Antibody side chains against a Micromonosporaceae polyketide cyclase/dehydrase

The binder covers a surface of strands, loops and a little helix on a polyketide cyclase/dehydrase from Micromonosporaceae, possibly one domain of a larger protein. Exposed hydrophobic side chains lie there among glycines and positively charged arginines. All structures and outcomes here are computed from models of the interface, not measured.

Target sequence: MLDRLSVRRTVVVYGPRAADHVWDSYVRPQRWPEWSPQIRSVDYPAETLRPHTGGVVHGPVGLRAGFRITGVDPAGPVRSWTWSVSMLGVRLVLRHTVEPVAGGTRTGLTVDGPAPLVIGYLPVARSALRRLVSRDR

Starting antibody Fv: VH: QVQLVQSGAEVKKPGSSVKVSCKASGGSFSKALISWVRQAPGQGLEWMGGILPIFDTANYAQKFQGRVTITADESTSTAYMELSSLRSEDTAVYYCARSGTGQSPMAFWGQGTLVTVSS VL: DIQMTQSPSSLSASVGDRVTITCRASQSVFKLLNWYQQKPGKAPKLLIYAATSLQSGVPSRFSGSGSGTDFTLTISSLQPEDFATYYCQQEFDTPFTFGQGTKVEIK

Folding the sequences together gives this model.
Amino acid sequence: MLDRLSVRRTVVVYGPRAADHVWDSYVRPQRWPEWSPQIRSVDYPAETLRPHTGGVVHGPVGLRAGFRITGVDPAGPVRSWTWSVSMLGVRLVLRHTVEPVAGGTRTGLTVDGPAPLVIGYLPVARSALRRLVSRDR
Amino acid sequence: QVQLVQSGAEVKKPGSSVKVSCKASGGSFSKALISWVRQAPGQGLEWMGGILPIFDTANYAQKFQGRVTITADESTSTAYMELSSLRSEDTAVYYCARSGTGQSPMAFWGQGTLVTVSS
Amino acid sequence: DIQMTQSPSSLSASVGDRVTITCRASQSVFKLLNWYQQKPGKAPKLLIYAATSLQSGVPSRFSGSGSGTDFTLTISSLQPEDFATYYCQQEFDTPFTFGQGTKVEIK
Repeated sequence: MLDRLSVRRTVVVYGPRAADHVWDSYVRPQRWPEWSPQIRSVDYPAETLRPHTGGVVHGPVGLRAGFRITGVDPAGPVRSWTWSVSMLGVRLVLRHTVEPVAGGTRTGLTVDGPAPLVIGYLPVARSALRRLVSRDR
Repeated sequence: QVQLVQSGAEVKKPGSSVKVSCKASGGSFSKALISWVRQAPGQGLEWMGGILPIFDTANYAQKFQGRVTITADESTSTAYMELSSLRSEDTAVYYCARSGTGQSPMAFWGQGTLVTVSS
Repeated sequence: DIQMTQSPSSLSASVGDRVTITCRASQSVFKLLNWYQQKPGKAPKLLIYAATSLQSGVPSRFSGSGSGTDFTLTISSLQPEDFATYYCQQEFDTPFTFGQGTKVEIK
């Protein structure tokens, strides 16, 4: 689909929030604005994420991005979910992981897409993930 | 006021290539999506692909993957669409279109460029 | 690819008539649905974006409704300048696909 170099980058963040609470914040799209300040609202047809569903993320200044949930794996010690996001003709593929650790949670995000978009997104993603794992205060 | 002005009509032989230009004015070029849409005679509209000039990042409909190249030149506010290995079925009017803030990805349209492919 | 199916493919109407055009998507596109008007020899013109939002400069007799898979464009009182072909287009996912078009002709 893309004719430019695609890259894959991973961000990993640790925080004191319990893994079940981090997972709950991930899998309830209505909660995404609580920890991701770029997200104003989300249109999604269910309370929790389900594979093979989709929705719309609304950002600032009327920006809209359609998304699809391609996988949700709530089982095991490391939980994960994957989605693709399409905005202004560009697709990103994102994989999230949630792992309980001593004293809290390790969460990861792997992003695949065009290099300038992925690299420019990493600082924003890291900031949002820090909020996600620290949100109880 | 956004304006998109396209290059003139072209007559091409099968197997050749065509490159259509689209010069934008009256708005931010680099942060908008510039799309290319074609319309064969008497037919509907077909999105071919688009480019985000600020990131020099293009996306193509799978039908055209490998035959279409979309580029942009920020210094001249001009986008280009090149279609190779032309066939008679590629005879169409080719439009460029620009996204609007908070609006459709194709809010503003160029005048169209007729490309005729004949032996 | 998301298929967009318009109905009817053509219709004849008189000035003053209420005209309704429908568009169905093969999967949900939520409200990411746009409507365009095209007159012969001219480029398409955006009328409605985000299913229901009227583009600046478009007369209020045009309205859009729907979400998910089923959408409607309504012209409340047809005017002479409204005889054209109308297209729906989804912006949920690439490729951005259009309906086949609905030609509105004078009766």

Binder residues are marked HC (heavy chain) or LC (light chain), and unmarked residues belong to the target. Numbering runs sequentially along each chain. Each variant is made from, and compared with, the best design so far.

The first variant changes HC Asp56 to Gly and HC Gly102 to Leu, and is predicted to be highly damaging. HC Asp56, in CDR-H2, had a salt bridge and a backbone hydrogen bond with Arg4, while the backbone of HC Gly102, in CDR-H3, bonded to Arg64. Glycine cannot supply the lost charge, but the variant's placement is too uncertain to read new contacts. The starting design stays.

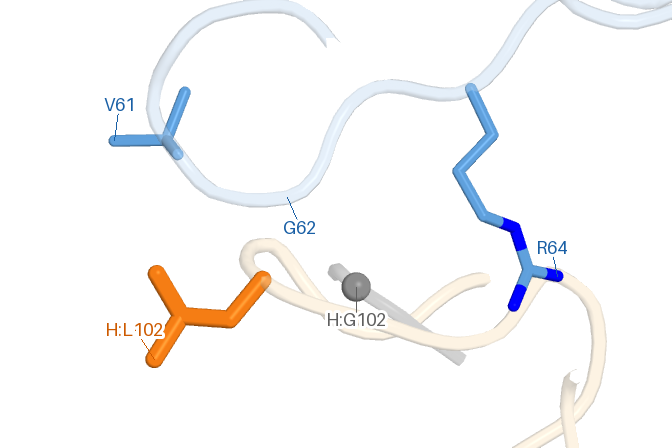
HC Gly102 to Leu near Val61, Gly62 and Arg64, with the old side chain gray, the new one orange and target residues blue. These views use one predicted model apiece and draw its polar contacts as dashes; a bond that most other predictions lack is treated as absent in the text.

Combining HC Leu33 to Pro, HC Gly102 to Leu and HC Pro105 to Tyr is predicted to be strongly advantageous. In CDR-H1, HC Pro33 keeps the contact with Leu88. HC Leu102 brushes Val61, Leu63 and Leu88, and HC Tyr105 grazes Arg64, where proline had no stable contact. Arg64 loses its backbone bonds from HC positions 102 and 103 and its salt bridge with LC Glu91. Extra hydrophobic cover may help, though such light contacts hardly explain the gain. All three swaps carry forward. Since HC Leu102 can evidently be accommodated, suspicion for the earlier result leans toward HC Gly56.

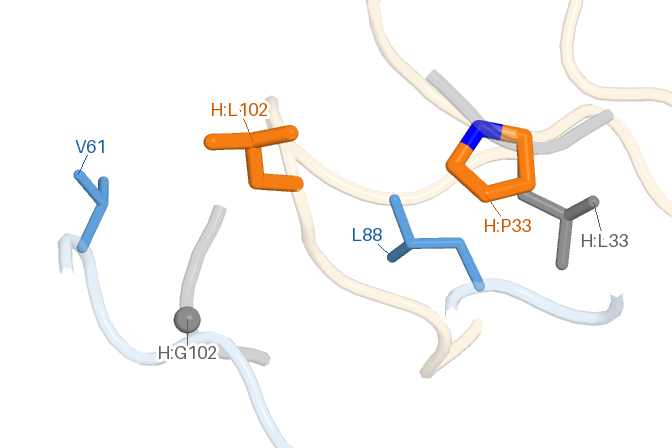
HC Gly102 to Leu and HC Leu33 to Pro near Val61 and Leu88, with the old binder laid onto the new pose.

HC Gly100 to Arg with LC Phe96 to Trp is predicted to be advantageous. HC position 100, in CDR-H3, makes no lasting target contact before or after. In CDR-L3, phenylalanine lay against Gly89, and the larger tryptophan reaches Leu88 too. Burying more of this leucine is a plausible benefit, although an indirect effect of HC Arg100 remains possible. Both swaps join the best design so far.

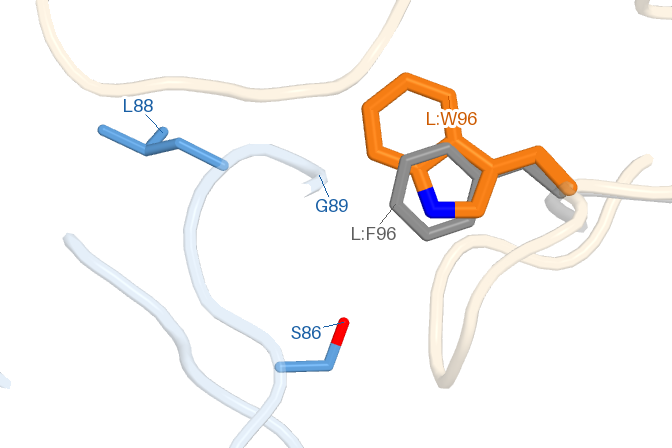
LC Phe96 to Trp beside Ser86, Leu88 and Gly89.

For HC Leu102 to Pro with LC Leu32 to Ser, the predicted effect is severely damaging. LC Leu32, in CDR-L1, rested against Val56 and Arg64, whereas the small, polar serine only skims Val56. HC Pro102 leaves the leucine's hydrophobic neighbors and grazes His58 and Arg64. The binder shifts, gaining contacts with Leu63, Met87 and the Leu88 backbone, but separating HC Pro33 from Leu88, HC Phe55 from Pro116 and HC Thr57 from Pro114. The leucines may help seat the whole Fv, and both stay.

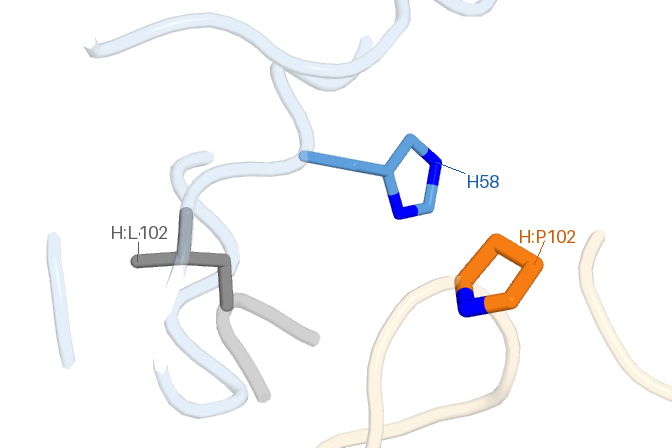
HC Leu102 to Pro near His58, with the old binder laid onto the new pose.

Changing HC Leu52 to Gln and HC Tyr105 to Lys is also predicted to be very damaging. HC Leu52, in CDR-H2, nestled against Leu88 and Val90, but polar glutamine only brushes Leu88. HC Lys105 loses the light touch on Arg64, whose charge may repel it. LC Asp93 gains a hydrogen bond to Ser86, while HC Gln103 loses a bond to Arg64 and LC Trp96 leaves Leu88. Neither swap is kept.

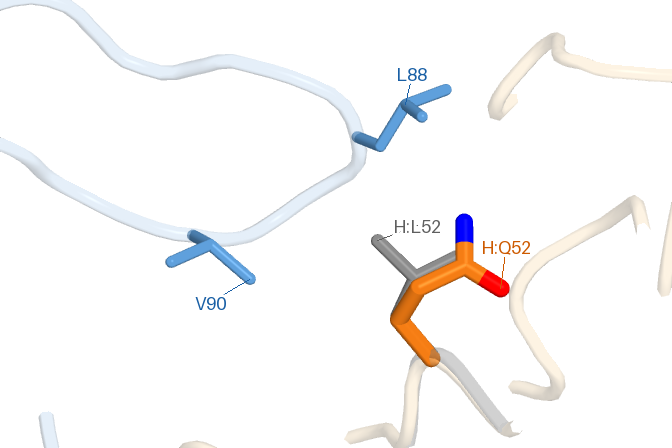
HC Leu52 to Gln beside Leu88 and Val90.

The variant with HC Leu52 to Tyr, HC Thr57 to Val and HC Ser104 to Asp is predicted to be highly damaging. The original residues met Leu88 and Val90, met Val90 and Pro114, and skimmed Leu88 and Gly89, respectively. Added bulk or charge might disturb this nonpolar patch, but the model finds no reliable placement, so the cause stays open. The variant is dropped.

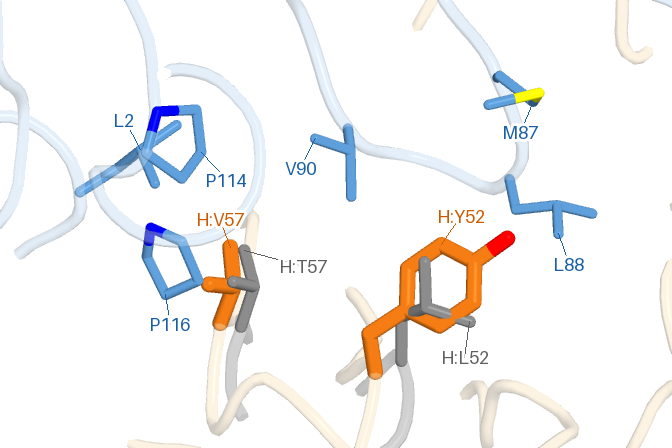
HC Thr57 to Val and HC Leu52 to Tyr among Met87, Leu88, Val90, Pro114 and Pro116.

HC Ser104 to Ala with LC Thr94 to Ile is predicted to be tolerated, with essentially no change. HC Ala104 firms up a faint contact with Leu88. LC Ile94, in CDR-L3, keeps the Gly89 contact and the backbone bond to Arg91, and also leans against that arginine. A backbone bond needs no hydroxyl, which may explain why threonine is replaceable. The best design so far stands.

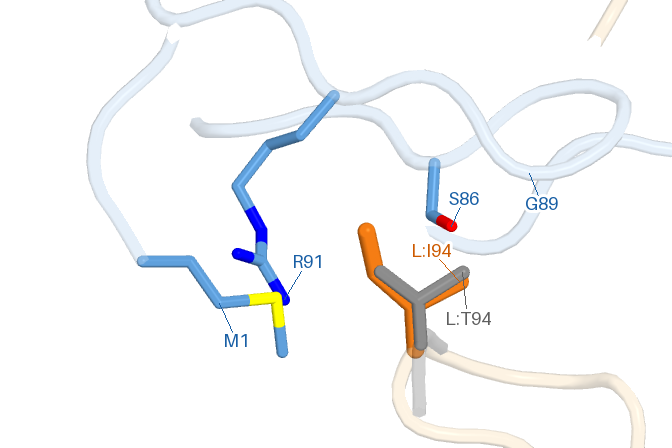
LC Thr94 to Ile near Met1, Ser86, Gly89 and Arg91.

Prediction finds HC Ala58 to Phe with LC Thr94 to Asp damaging. HC Phe58, in CDR-H2, meets Asp3 and Arg4 and forms a backbone bond to the latter, where alanine had no regular partner. HC Ser104 settles against Leu88. LC Asp94 gains a salt bridge with Arg91 but gives up the backbone bond and the Gly89 contact. Threonine and isoleucine both preserve those, so they may matter more than an extra charge pair. Both swaps are discarded.

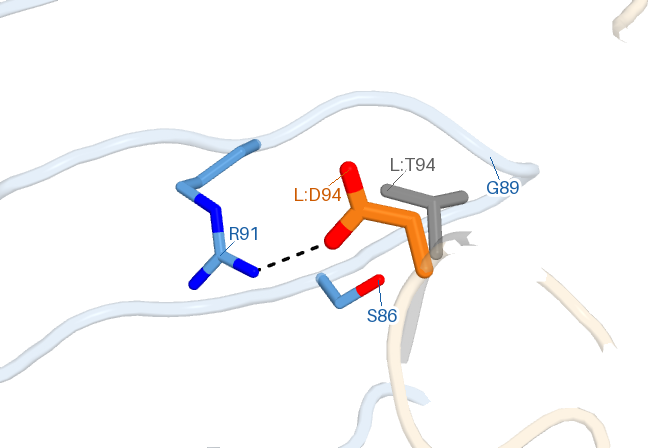
LC Thr94 to Asp near Ser86, Gly89 and Arg91.

Together, HC Pro33 to Ala, HC Gln103 to Arg and LC Phe92 to Met are predicted to be severely damaging. HC Ala33 scarcely reaches Leu88. HC Gln103, in CDR-H3, hydrogen-bonded to Arg64 and the backbones of Val61 and Gly62; arginine still lies against Gly62 but bonds only to Val61. In CDR-L3, LC Phe92 covered Val56, Gly66 and Arg68, while methionine meets Gly54, Gly55 and Gly66. A flat ring probably suits this strand surface better, though any of the swaps could be responsible. New contacts at Asp43 and Ser86 do not compensate, and nothing carries forward.

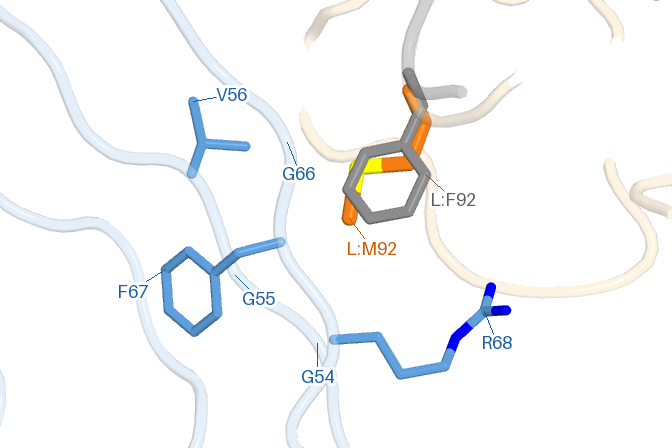
LC Phe92 to Met over Gly54, Gly55, Val56, Gly66 and Arg68.

Next, HC Leu102 to Phe with HC Gln103 to Leu is predicted to be damaging. HC Phe102 presses on Val61 but leaves Leu63 and Leu88. HC Leu103 touches Gly62 yet lacks the amide that can both donate and accept hydrogen bonds. Losing those bonds may outweigh the added packing, including that of HC Ser104 against Leu88. The pair is set aside.

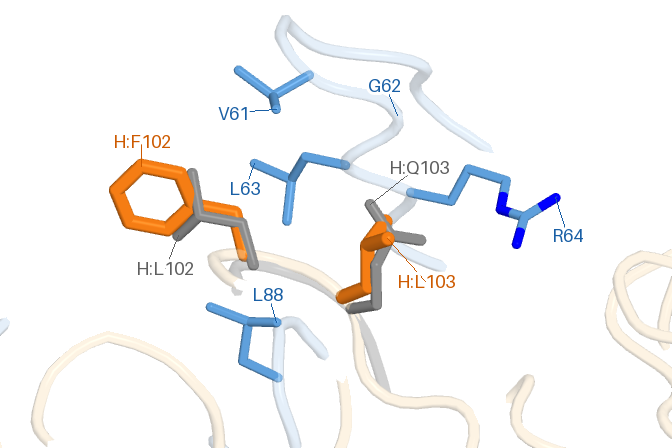
HC Gln103 to Leu and HC Leu102 to Phe near Val61, Gly62, Leu63, Arg64 and Leu88.

A strongly damaging effect is predicted for HC Leu52 to Tyr with HC Leu102 to Val. Tyrosine keeps Leu88 but loses Val90, as glutamine did, suggesting that leucine's shape fits between them. The shorter HC Val102 still brushes Val61 and Leu88 but misses Leu63. Although LC Asp93 gains a bond to Ser86, both leucines are retained.

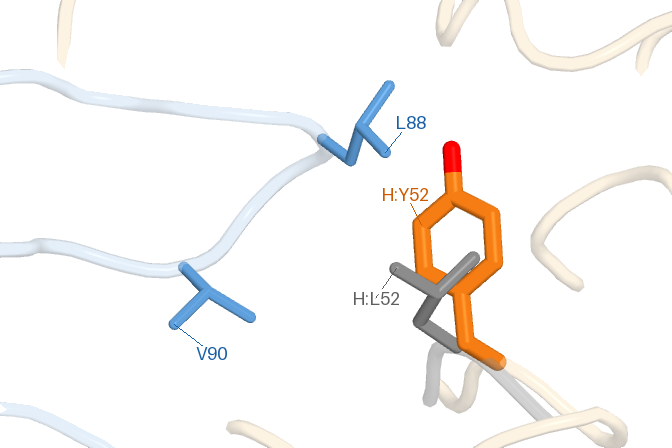
HC Leu52 to Tyr beside Leu88 and Val90.

HC Leu102 to Ile, LC Tyr49 to Thr and LC Asp93 to Asn are predicted to be highly damaging as a set. HC Ile102 sits more firmly on Val61 and Leu63 but leaves Leu88, and framework LC Thr49 loses tyrosine's slight contact with Arg64. In CDR-L3, LC Asp93 formed salt bridges with Arg68 and Arg91; neutral asparagine offers only hydrogen bonds to Ser86 and Arg91. The missing charge is a likely cost. LC Glu91 regains Arg64 and LC Thr94 bonds to Ser86, but HC Leu52 loses Val90, HC Gln103 its bond to Val61 and LC Trp96 its hold on Leu88. The set is not kept.

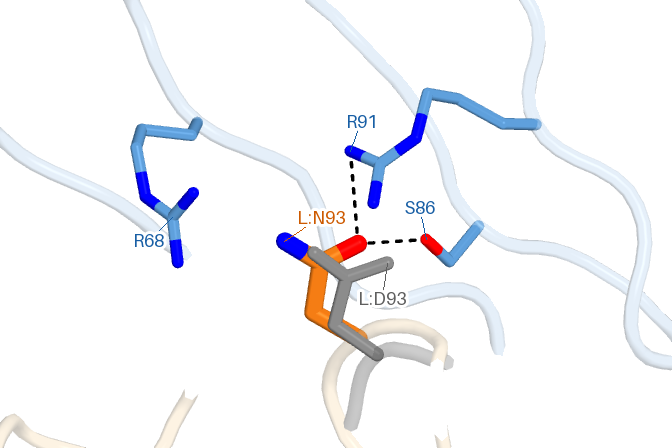
LC Asp93 to Asn near Arg68, Ser86 and Arg91.

With LC Leu32 to Ile and LC Ala50 to Gly, the prediction is very damaging. Isoleucine, branched nearer the backbone, keeps Val56 but loses Arg64. LC position 50, in CDR-L2, grazes Arg64 either way. HC Ser104 closes on Leu88, and Arg64 trades its bond with HC Gln103 for a salt bridge with LC Glu91. LC Leu32 may help position this arginine. The best design so far is unchanged.

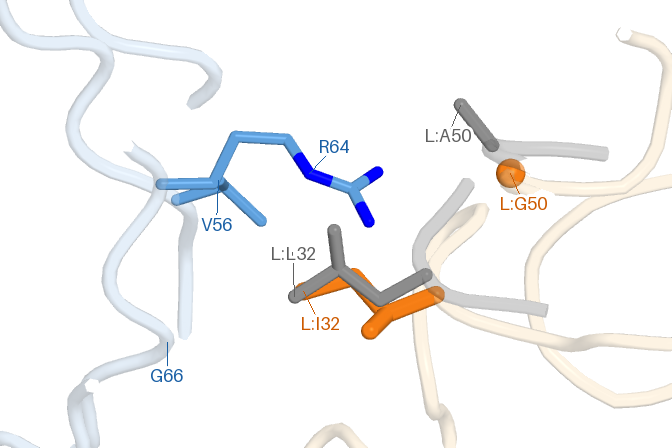
LC Leu32 to Ile and LC Ala50 to Gly near Val56, Arg64 and Gly66.

Pairing HC Leu102 to Arg with LC Leu32 to Ile is predicted to be severely damaging. HC Arg102 skims the same hydrophobic residues as leucine, now carrying a charge, and LC Ile32 again reaches only Val56. HC Gln103 loses its bonds to Val61 and Arg64, and LC Phe92 leaves Arg68, despite added packing at Leu88 and Asp43. The recurring loss at Arg64 implicates LC Ile32 without isolating it. Neither swap is adopted.

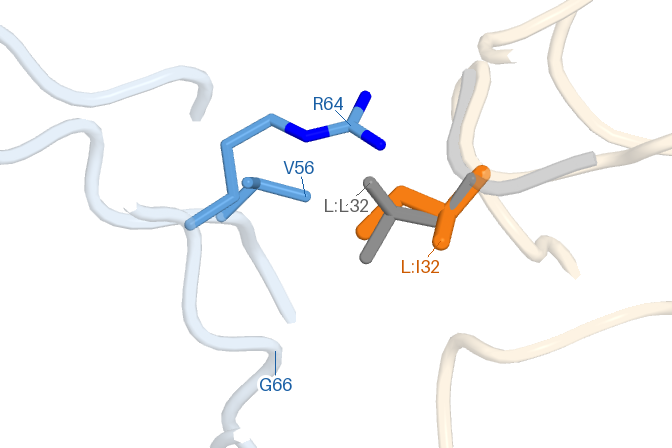
LC Leu32 to Ile beside Val56, Arg64 and Gly66.

The best design overall carries HC Leu33 to Pro, HC Gly100 to Arg, HC Gly102 to Leu, HC Pro105 to Tyr and LC Phe96 to Trp. It is predicted to be strongly advantageous over the start, with a confidently modelled interface.

Final sequence: VH: QVQLVQSGAEVKKPGSSVKVSCKASGGSFSKAPISWVRQAPGQGLEWMGGILPIFDTANYAQKFQGRVTITADESTSTAYMELSSLRSEDTAVYYCARSRTLQSYMAFWGQGTLVTVSS VL: DIQMTQSPSSLSASVGDRVTITCRASQSVFKLLNWYQQKPGKAPKLLIYAATSLQSGVPSRFSGSGSGTDFTLTISSLQPEDFATYYCQQEFDTPWTFGQGTKVEIK

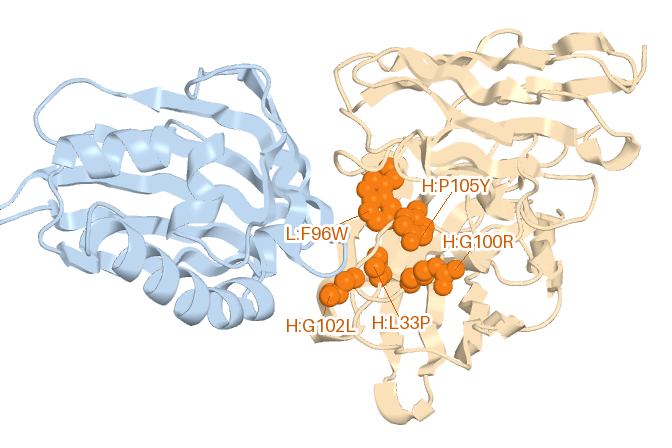
The final complex, with the target pale blue, the binder pale orange and side chains that differ from the start as orange spheres.

The predictions favor nonpolar cover for Leu88, Gly89 and Val90, supplied by HC Pro33, HC Leu52 and LC Trp96, with HC Thr57 and HC Phe55 extending it to Pro114, Pro116 and Leu117. Around Val56 they favor the rings of LC Phe30 and LC Phe92, and a leucine at LC position 32 that also reaches Arg64. The favored polar partners are HC Gln103 for Arg64 and the neighboring backbone, and negatively charged LC Asp93 for Arg68 and Arg91, supported by hydrogen bonds from LC Gln27 to Arg68 and HC Asn59 to Gly89. Threonine or isoleucine fits at LC position 94, and leucine fares best at HC position 102 despite its light contacts.

Because the swaps came in groups, these preferences are inferences. The predictions argue against replacing the leucines at HC positions 52 and 102 or LC position 32, even with similar hydrophobic residues, against removing the HC Gln103 amide or the LC Asp93 charge, and against trading close packing for a new salt bridge.